The starting design was a nanobody (VHH) against a VOC domain-containing protein from Actinomycetes, and it could not be placed on that target with any confidence. All structures and outcomes here were computed, and none came from a binding experiment. Residues are numbered sequentially along each chain, not by an antibody scheme.

Target sequence: MTVHARLTTITIDCAAPKVLAQFYRDLTGWEITHSDADSAGVGDGPIQLAFQRIDGYESLRWPEDRAHAHLDLAVADVDAATERLLSLGATKPPFQPGQEEWTVLLDPEGHPFCIAKA

Starting nanobody: QVQLQESGGGLVQPGGSLRLSCAASGFTFSSYIMSWVRQAPGEGREWVSSINGDGSFTYYADSVKGRFTIARDNVKNTLYLLMDSLKSDDTAVYYCARMDKKGVTAESWGQGTQVTVSS

Co-folded model of the target and the binder:
Amino acid sequence: MTVHARLTTITIDCAAPKVLAQFYRDLTGWEITHSDADSAGVGDGPIQLAFQRIDGYESLRWPEDRAHAHLDLAVADVDAATERLLSLGATKPPFQPGQEEWTVLLDPEGHPFCIAKA
Amino acid sequence: QVQLQESGGGLVQPGGSLRLSCAASGFTFSSYIMSWVRQAPGEGREWVSSINGDGSFTYYADSVKGRFTIARDNVKNTLYLLMDSLKSDDTAVYYCARMDKKGVTAESWGQGTQVTVSS
Repeated sequence: MTVHARLTTITIDCAAPKVLAQFYRDLTGWEITHSDADSAGVGDGPIQLAFQRIDGYESLRWPEDRAHAHLDLAVADVDAATERLLSLGATKPPFQPGQEEWTVLLDPEGHPFCIAKA
Repeated sequence: QVQLQESGGGLVQPGGSLRLSCAASGFTFSSYIMSWVRQAPGEGREWVSSINGDGSFTYYADSVKGRFTIARDNVKNTLYLLMDSLKSDDTAVYYCARMDKKGVTAESWGQGTQVTVSS
């Protein structure tokens, strides 16, 4: 029989939890759920993104480093969202394997995430 | 079994040129995004360039844009990197990599070829 687990939190390891929580708050419009030096998060009620500080955290470099989980997000306008996200501390890597279908961006600590038109 | 073998590295003067090759076997070469990645001594790996399956899209790191050209020959199952205007900062072991089907992650690597740029 199915276990019937409920997803409540996705946790992302990082160096600066508050910086990431603010970035993803501005990206999603979700509310800050908690914020301190070791952990911060944003949530929409049922689901939370949490950012856990790891001593000596080393950013993985995309696409050089091995595969990991990433977020896929839908936005109303990819070009407008990209411009805003760059001003908020994202970077747009020159390697864009999604071409016109999706855009890969890096958050302020280099975590890859993808945006596509809703 | 996926096999990638790089060649064409060597010692070159600043401003010089080299052409790297990567012979591929054990997979349908034309179905995969291929990449060049380099690693200087004591450094992490650095992505250099990628090319999609049919060669219609190419991508370059800012550090090499305008100086390096990636190419592929899908008949010979060979990937190339043409390097012009070489600088000392280009000194590294260069690896050929096969990306996964979505192009996000390198799945397989060659053994590397050494490029040394020194006066």

Each mutant was made from the best design at that point, the incumbent, and compared with it. The first, G103D in CDR3, ranked about the same as the start and was not kept. Replacing glycine with aspartate added a charge and restricted the backbone, but neither version had a reliable pose, so there were no contacts to interpret.

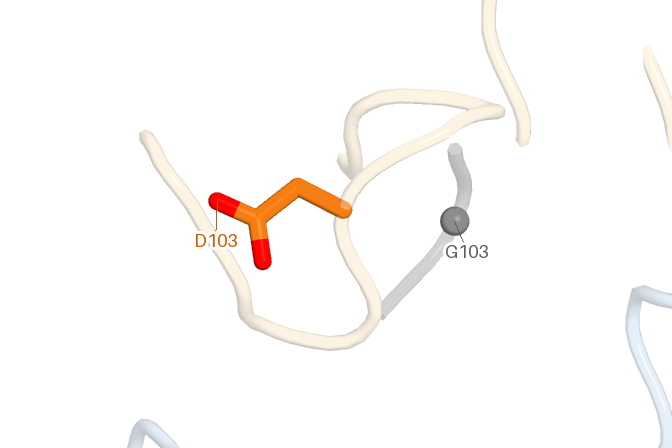
G103D, with the old binder laid onto the new pose, the old side chain gray and the new one orange; target residues, blue in close-ups, were too distant to draw here. Only one of the repeated predictions is pictured each time, with dashes for its possible hydrogen bonds; the text counts only contacts that most of the models share.

N52Q, in CDR2, ranked better and became the incumbent. The nanobody now had a defined pose, in which Gln52 hydrogen-bonded to the backbone of target Pro97 and both hydrogen-bonded to and packed against target Gln99. Glutamine carries the same amide as asparagine, one methylene further out, and that extra reach probably let it engage this target loop.

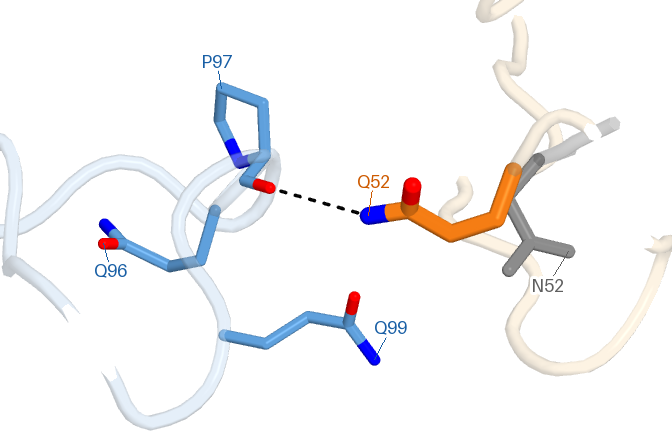
N52Q beside target Gln96, Pro97 and Gln99.

S50Y+E107Y scored far below the incumbent and was dropped. Ser50 in CDR2 had rested against target Phe95, while Glu107 in CDR3 had only grazed target Arg66. With the two tyrosines, no dependable pose remained. A ring in place of the small serine may have crowded Phe95, although the pair did not separate the two effects.

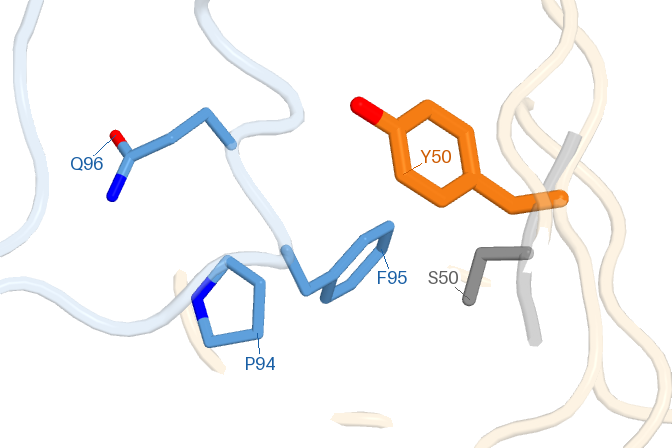
S50Y with target Pro94, Phe95 and Gln96.

For F57T+M99F the predicted effect was positive, and both mutations joined N52Q in the incumbent. In CDR2, Phe57 had packed against target Gln99, whereas Thr57 hydrogen-bonded to it. In CDR3, Met99 had contacted target Phe95, and Phe99 kept that contact while also reaching target Pro63. A hydroxyl suits an amide partner, and an aromatic ring packs well against proline, so either change could have supplied the gain.

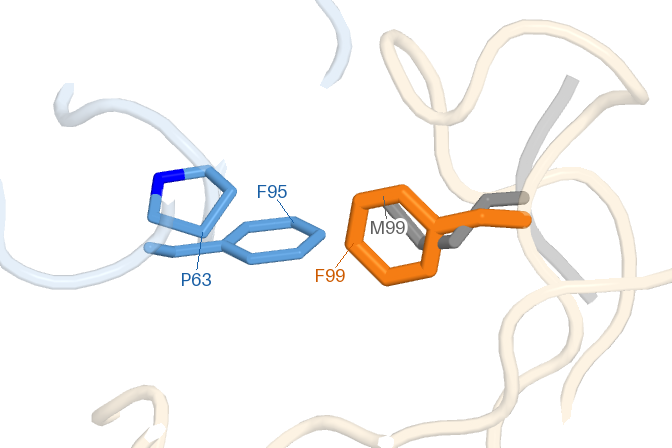
M99F with target Pro63 and Phe95.

F99I+K102W, both in CDR3, was predicted to be tolerated, ranking about level, and the incumbent stayed. Ile99 retained the contacts with target Pro63 and Phe95. Binder Lys102 had only brushed target Pro97 and Trp102, whereas the tryptophan replacing it lay against target His68, Ala69 and His70 and made a backbone-to-backbone hydrogen bond with Ala67.

The pose shifted too. Binder Lys101 met target Trp102, and binder Val104 exchanged its backbone hydrogen bond to target Trp62 for one to Pro63. This looked like an alternative arrangement of similar quality, a reminder that new contacts need not improve a design.

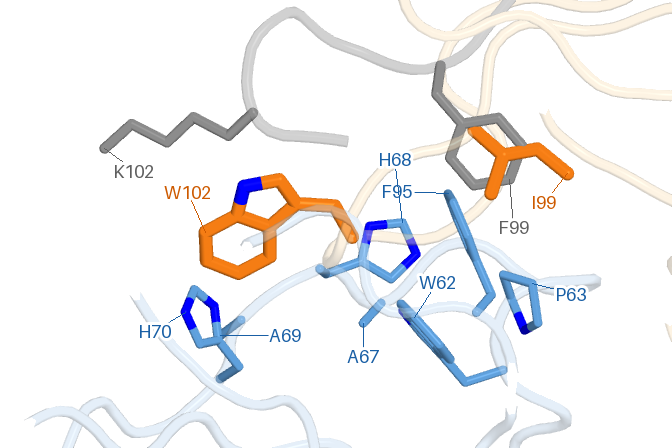
F99I+K102W, with the old binder laid onto the new pose, near target Trp62, Pro63, Ala67 to His70 and Phe95.

Q52L gave a poorer predicted binder and was discarded. Leu52 still packed against target Gln99, but it could not make the glutamine's hydrogen bonds to that residue or to the Pro97 backbone. Because the two side chains are similar in size, the result suggested that the amide mattered beyond simply filling space.

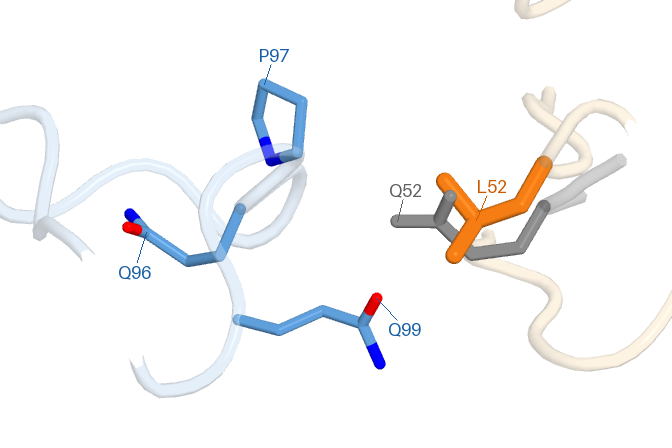
Q52L next to target Gln96, Pro97 and Gln99.

S50P ranked far worse, so the serine stayed. Where Ser50 had sat against target Phe95, the proline mutant had no convincing placement at all. Proline adds little bulk, but it removes a backbone NH and constrains the chain, so it may have distorted the strand leading into the CDR2 loop.

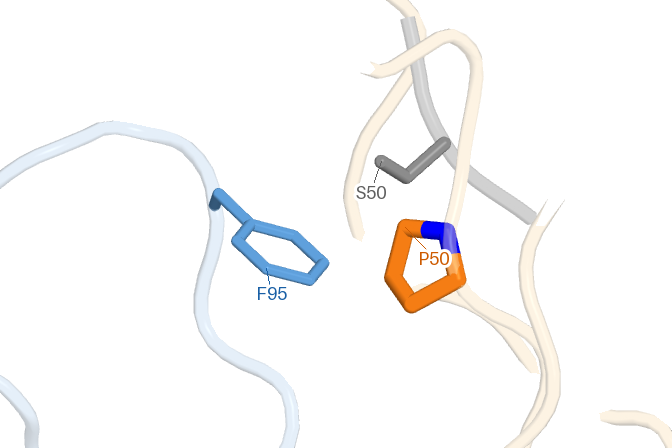
S50P and target Phe95.

Q52N+E107L was predicted to be severely damaging and was rejected. The pose became uncertain, taking with it the hydrogen bonds from Gln52 to target Pro97 and Gln99. Binder Glu107 had made no consistent contact. The return to asparagine was the likelier cause, since the starting design had also lacked a pose with it, though Leu107 may have contributed.

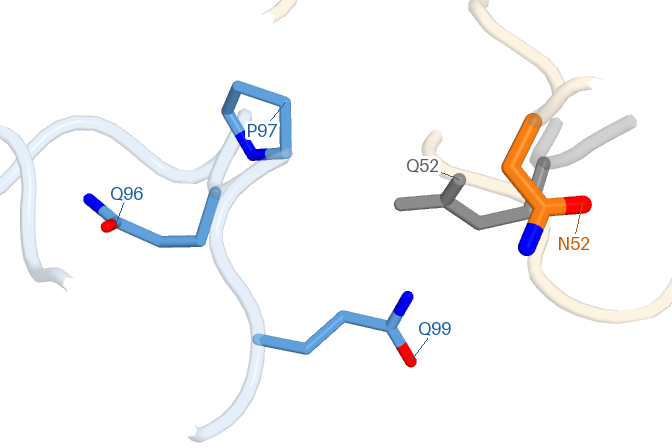
Q52N alongside target Gln96, Pro97 and Gln99.

Q52F+T57H, both in CDR2, scored below the incumbent and went no further. Phe52 packed against target Pro97 and Gln99 but lost the hydrogen bonds to both. His57 preserved the threonine's hydrogen bond to Gln99 and added packing there. As with Leu52, nonpolar contact seemed an inadequate substitute for the amide, although the histidine's share was unknown.

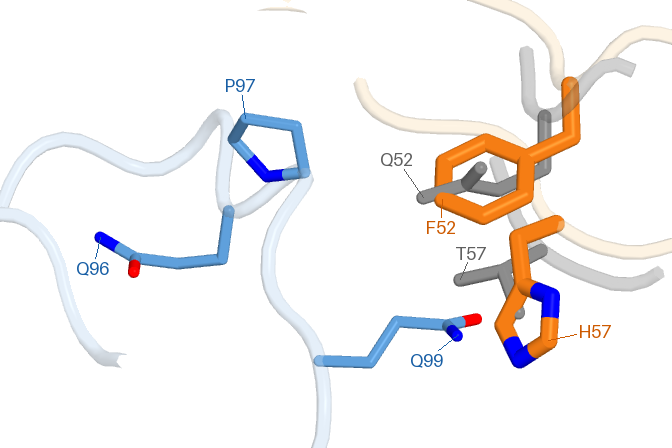
Q52F+T57H with target Gln96, Pro97 and Gln99.

G103D+A106I, both in CDR3, ranked far better, and the pair was carried forward along with N52Q, F57T and M99F. Ala106 had scarcely reached target Arg66, whereas Ile106 packed against target Pro63. Position 103 remained marginal, trading glancing contacts with target Trp62, Phe95 and Pro97 for equally light ones with Arg66 and His70. Elsewhere, binder Phe99 gained packing against target Trp62 and Pro97, and binder Lys101 against Pro97.

The larger hydrophobic side chain plausibly seated CDR3 more snugly, while the aspartate may have stiffened the loop or complemented the nearby arginine. G103D alone had made no clear difference earlier, but that was in a design without a settled pose, so the credit here could not be divided.

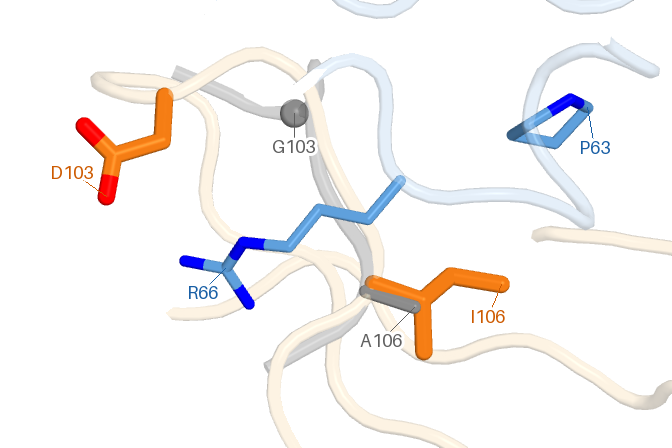
G103D+A106I near target Pro63 and Arg66, with the old binder laid onto the new pose.

I33V+S50P had a strongly negative predicted effect and was not kept. Ile33 in CDR1 had packed against target Phe95 and Pro97, with Ser50 also against Phe95, and the mutant could no longer be positioned reliably. S50P alone had done the same to the previous incumbent, so little could be learned about shortening Ile33.

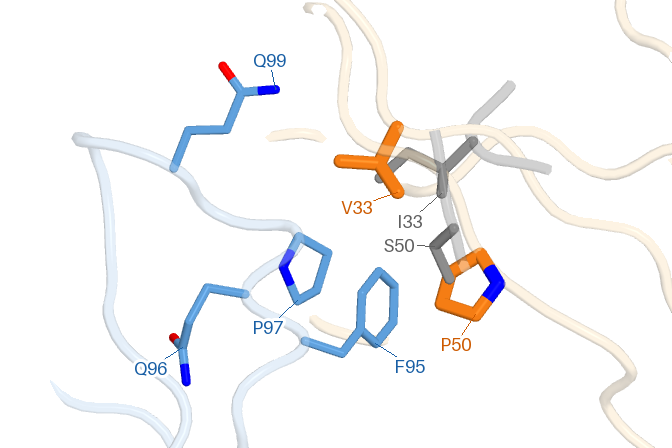
I33V+S50P with target Phe95, Gln96, Pro97 and Gln99.

S50D+K101F was a much poorer predicted binder and was also set aside. No trustworthy pose survived to replace the contacts of Ser50 with target Phe95 and of CDR3 Lys101 with target Pro97. Burying a carboxylate against a phenyl ring is usually costly, which made Asp50 a reasonable suspect without clearing Phe101.

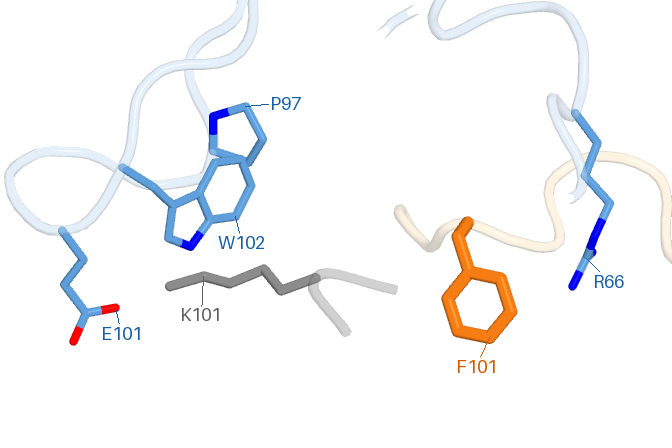
K101F, with the mutant laid onto the earlier pose, among target Arg66, Pro97, Glu101 and Trp102.

T105I, in CDR3, ranked worse, and threonine was retained. Both side chains packed against target Arg66, but the mutant lost the contact between binder Lys101 and target Pro97. The local packing did not explain the drop, which may instead have come from a small rearrangement along the loop.

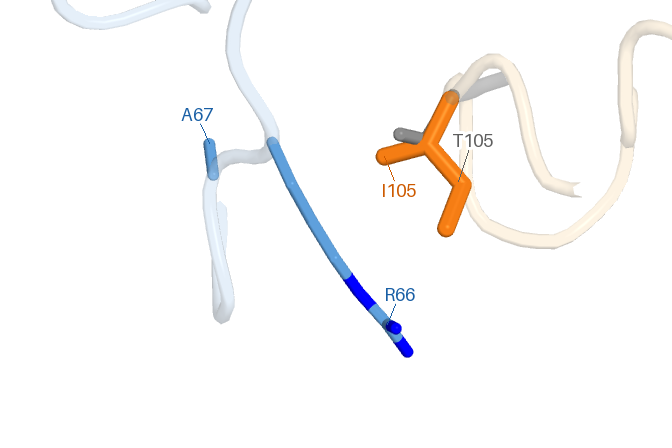
T105I beside target Arg66 and Ala67.

Q52L+T105D scored far below the incumbent and was dropped. Asp105 kept the packing against target Arg66 and added a salt bridge to it, plus a hydrogen bond to the backbone of target Ala67. However, Leu52 again lost the hydrogen bonds to target Pro97 and Gln99, binder Thr57 lost its bond to Gln99, and binder Lys101 came away from Pro97. An attractive charge pair on one target loop apparently could not offset the losses on the other. Whether Asp105 would have helped alone remained open.

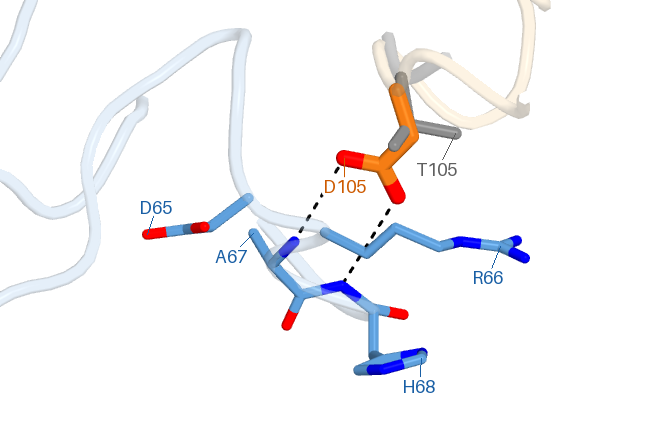
T105D with target Asp65, Arg66, Ala67 and His68.

S35Y+V104L was predicted to be highly damaging, and neither mutation was adopted. In CDR1, Ser35 had hardly touched target Phe95, while Tyr35 packed against both Phe95 and Pro63. In CDR3, Val104 had nestled against target Trp62, His70, Trp102 and Cys114. Leu104 kept the aromatic partners, but swapped Cys114 for Pro112 and lost the backbone hydrogen bond to Trp62.

Binder Lys101 and Ile106 also lost their packing against target Pro97 and Pro63, respectively. One or both of the larger side chains may have displaced a CDR3 that already fitted well.

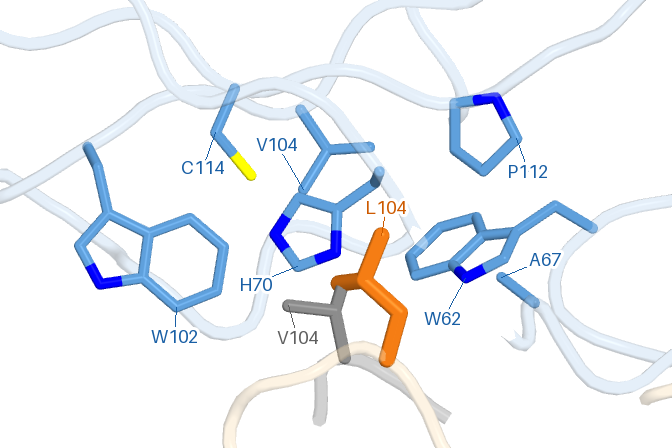
V104L among target residues including Trp62, His70, Trp102, Pro112 and Cys114.

With Q52S+K102Q, the predicted effect was negative and the incumbent held. Ser52 only skimmed target Gln99 and made none of the glutamine's hydrogen bonds. Binder Lys102 had been in faint contact with target His70, and Gln102 found no regular partner. Framework Arg45 also stopped packing against target Glu64. Serine was probably too short despite being polar, although this pair did not isolate it.

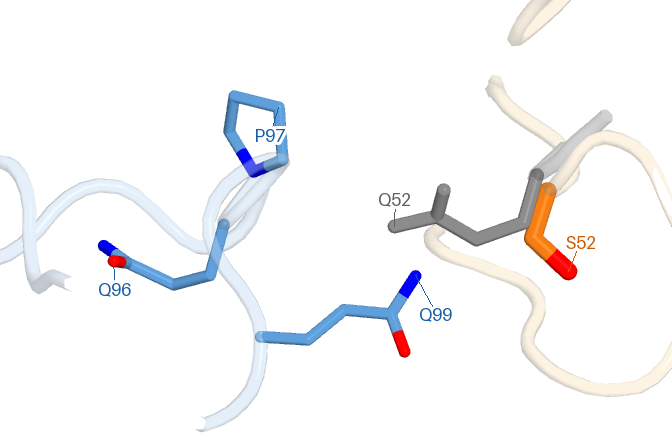
Q52S near target Gln96, Pro97 and Gln99.

S50I+E107Y ranked far worse and was rejected. Ser50 had lain against target Phe95 and Glu107 at the fringe of target Arg66, but the mutant had no credible pose. A branched hydrophobic residue might seem a natural partner for phenylalanine, yet there may have been no room for it. E107Y was never tested alone, so its part stayed uncertain.

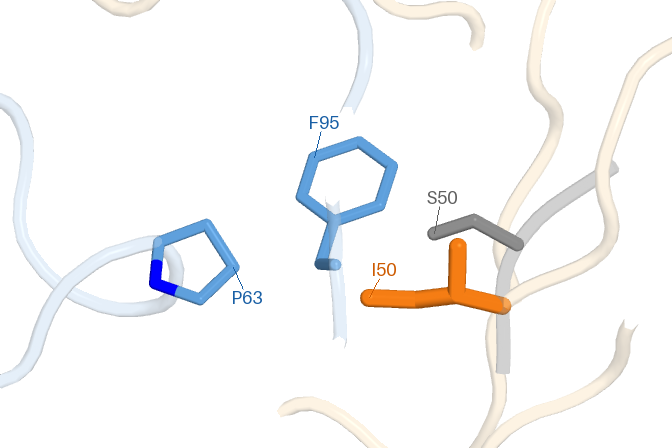
S50I with target Pro63 and Phe95.

The best design overall was therefore N52Q+F57T+M99F+G103D+A106I, which ranked far better than the start and had a confidently predicted interface.

Final nanobody: QVQLQESGGGLVQPGGSLRLSCAASGFTFSSYIMSWVRQAPGEGREWVSSIQGDGSTTYYADSVKGRFTIARDNVKNTLYLLMDSLKSDDTAVYYCARFDKKDVTIESWGQGTQVTVSS

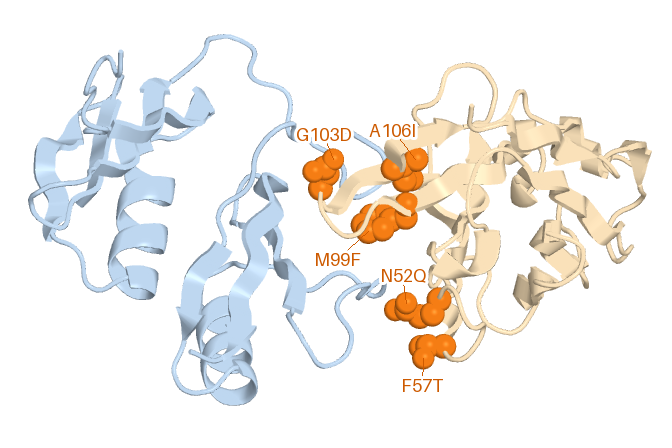
The whole final complex, with the target pale blue, the binder pale orange and the side chains that differ from the start as orange spheres.

Taken together, the predictions favored a binder that gripped two target loops, Arg61 to Arg66 and Pro94 to Trp102, mainly through their prolines and aromatic rings. That called for hydrophobic side chains on the binder: Ile33 against Phe95 and Pro97, Phe99 against those two and Trp62, and Ile106 against Pro63. The binder's compact Val104 fitted among target Trp62, His70, Trp102 and the strand residue Cys114, with a backbone hydrogen bond to Trp62.

Several binder residues supported this core without ever being varied. Framework Arg45 and Trp47 made backbone hydrogen bonds to target Arg61 and Glu64, respectively, and Trp47 packed across both loops. Binder Tyr59 lay against target Phe95 and Gln96 and hydrogen-bonded to the latter's backbone.

Around target Gln99 and the Pro97 backbone, the predictions favored hydrogen bonding with suitable reach, from glutamine at binder position 52 and threonine at 57. They also favored keeping binder Ser50 beside Phe95, Thr105 against Arg66 and Lys101 on Pro97. They argued against shorter or nonpolar residues at 52, against enlarging 35 and 104 together, and above all against replacing Ser50, since every mutant that did so lost its pose, whether the new residue was aromatic, branched, charged or proline.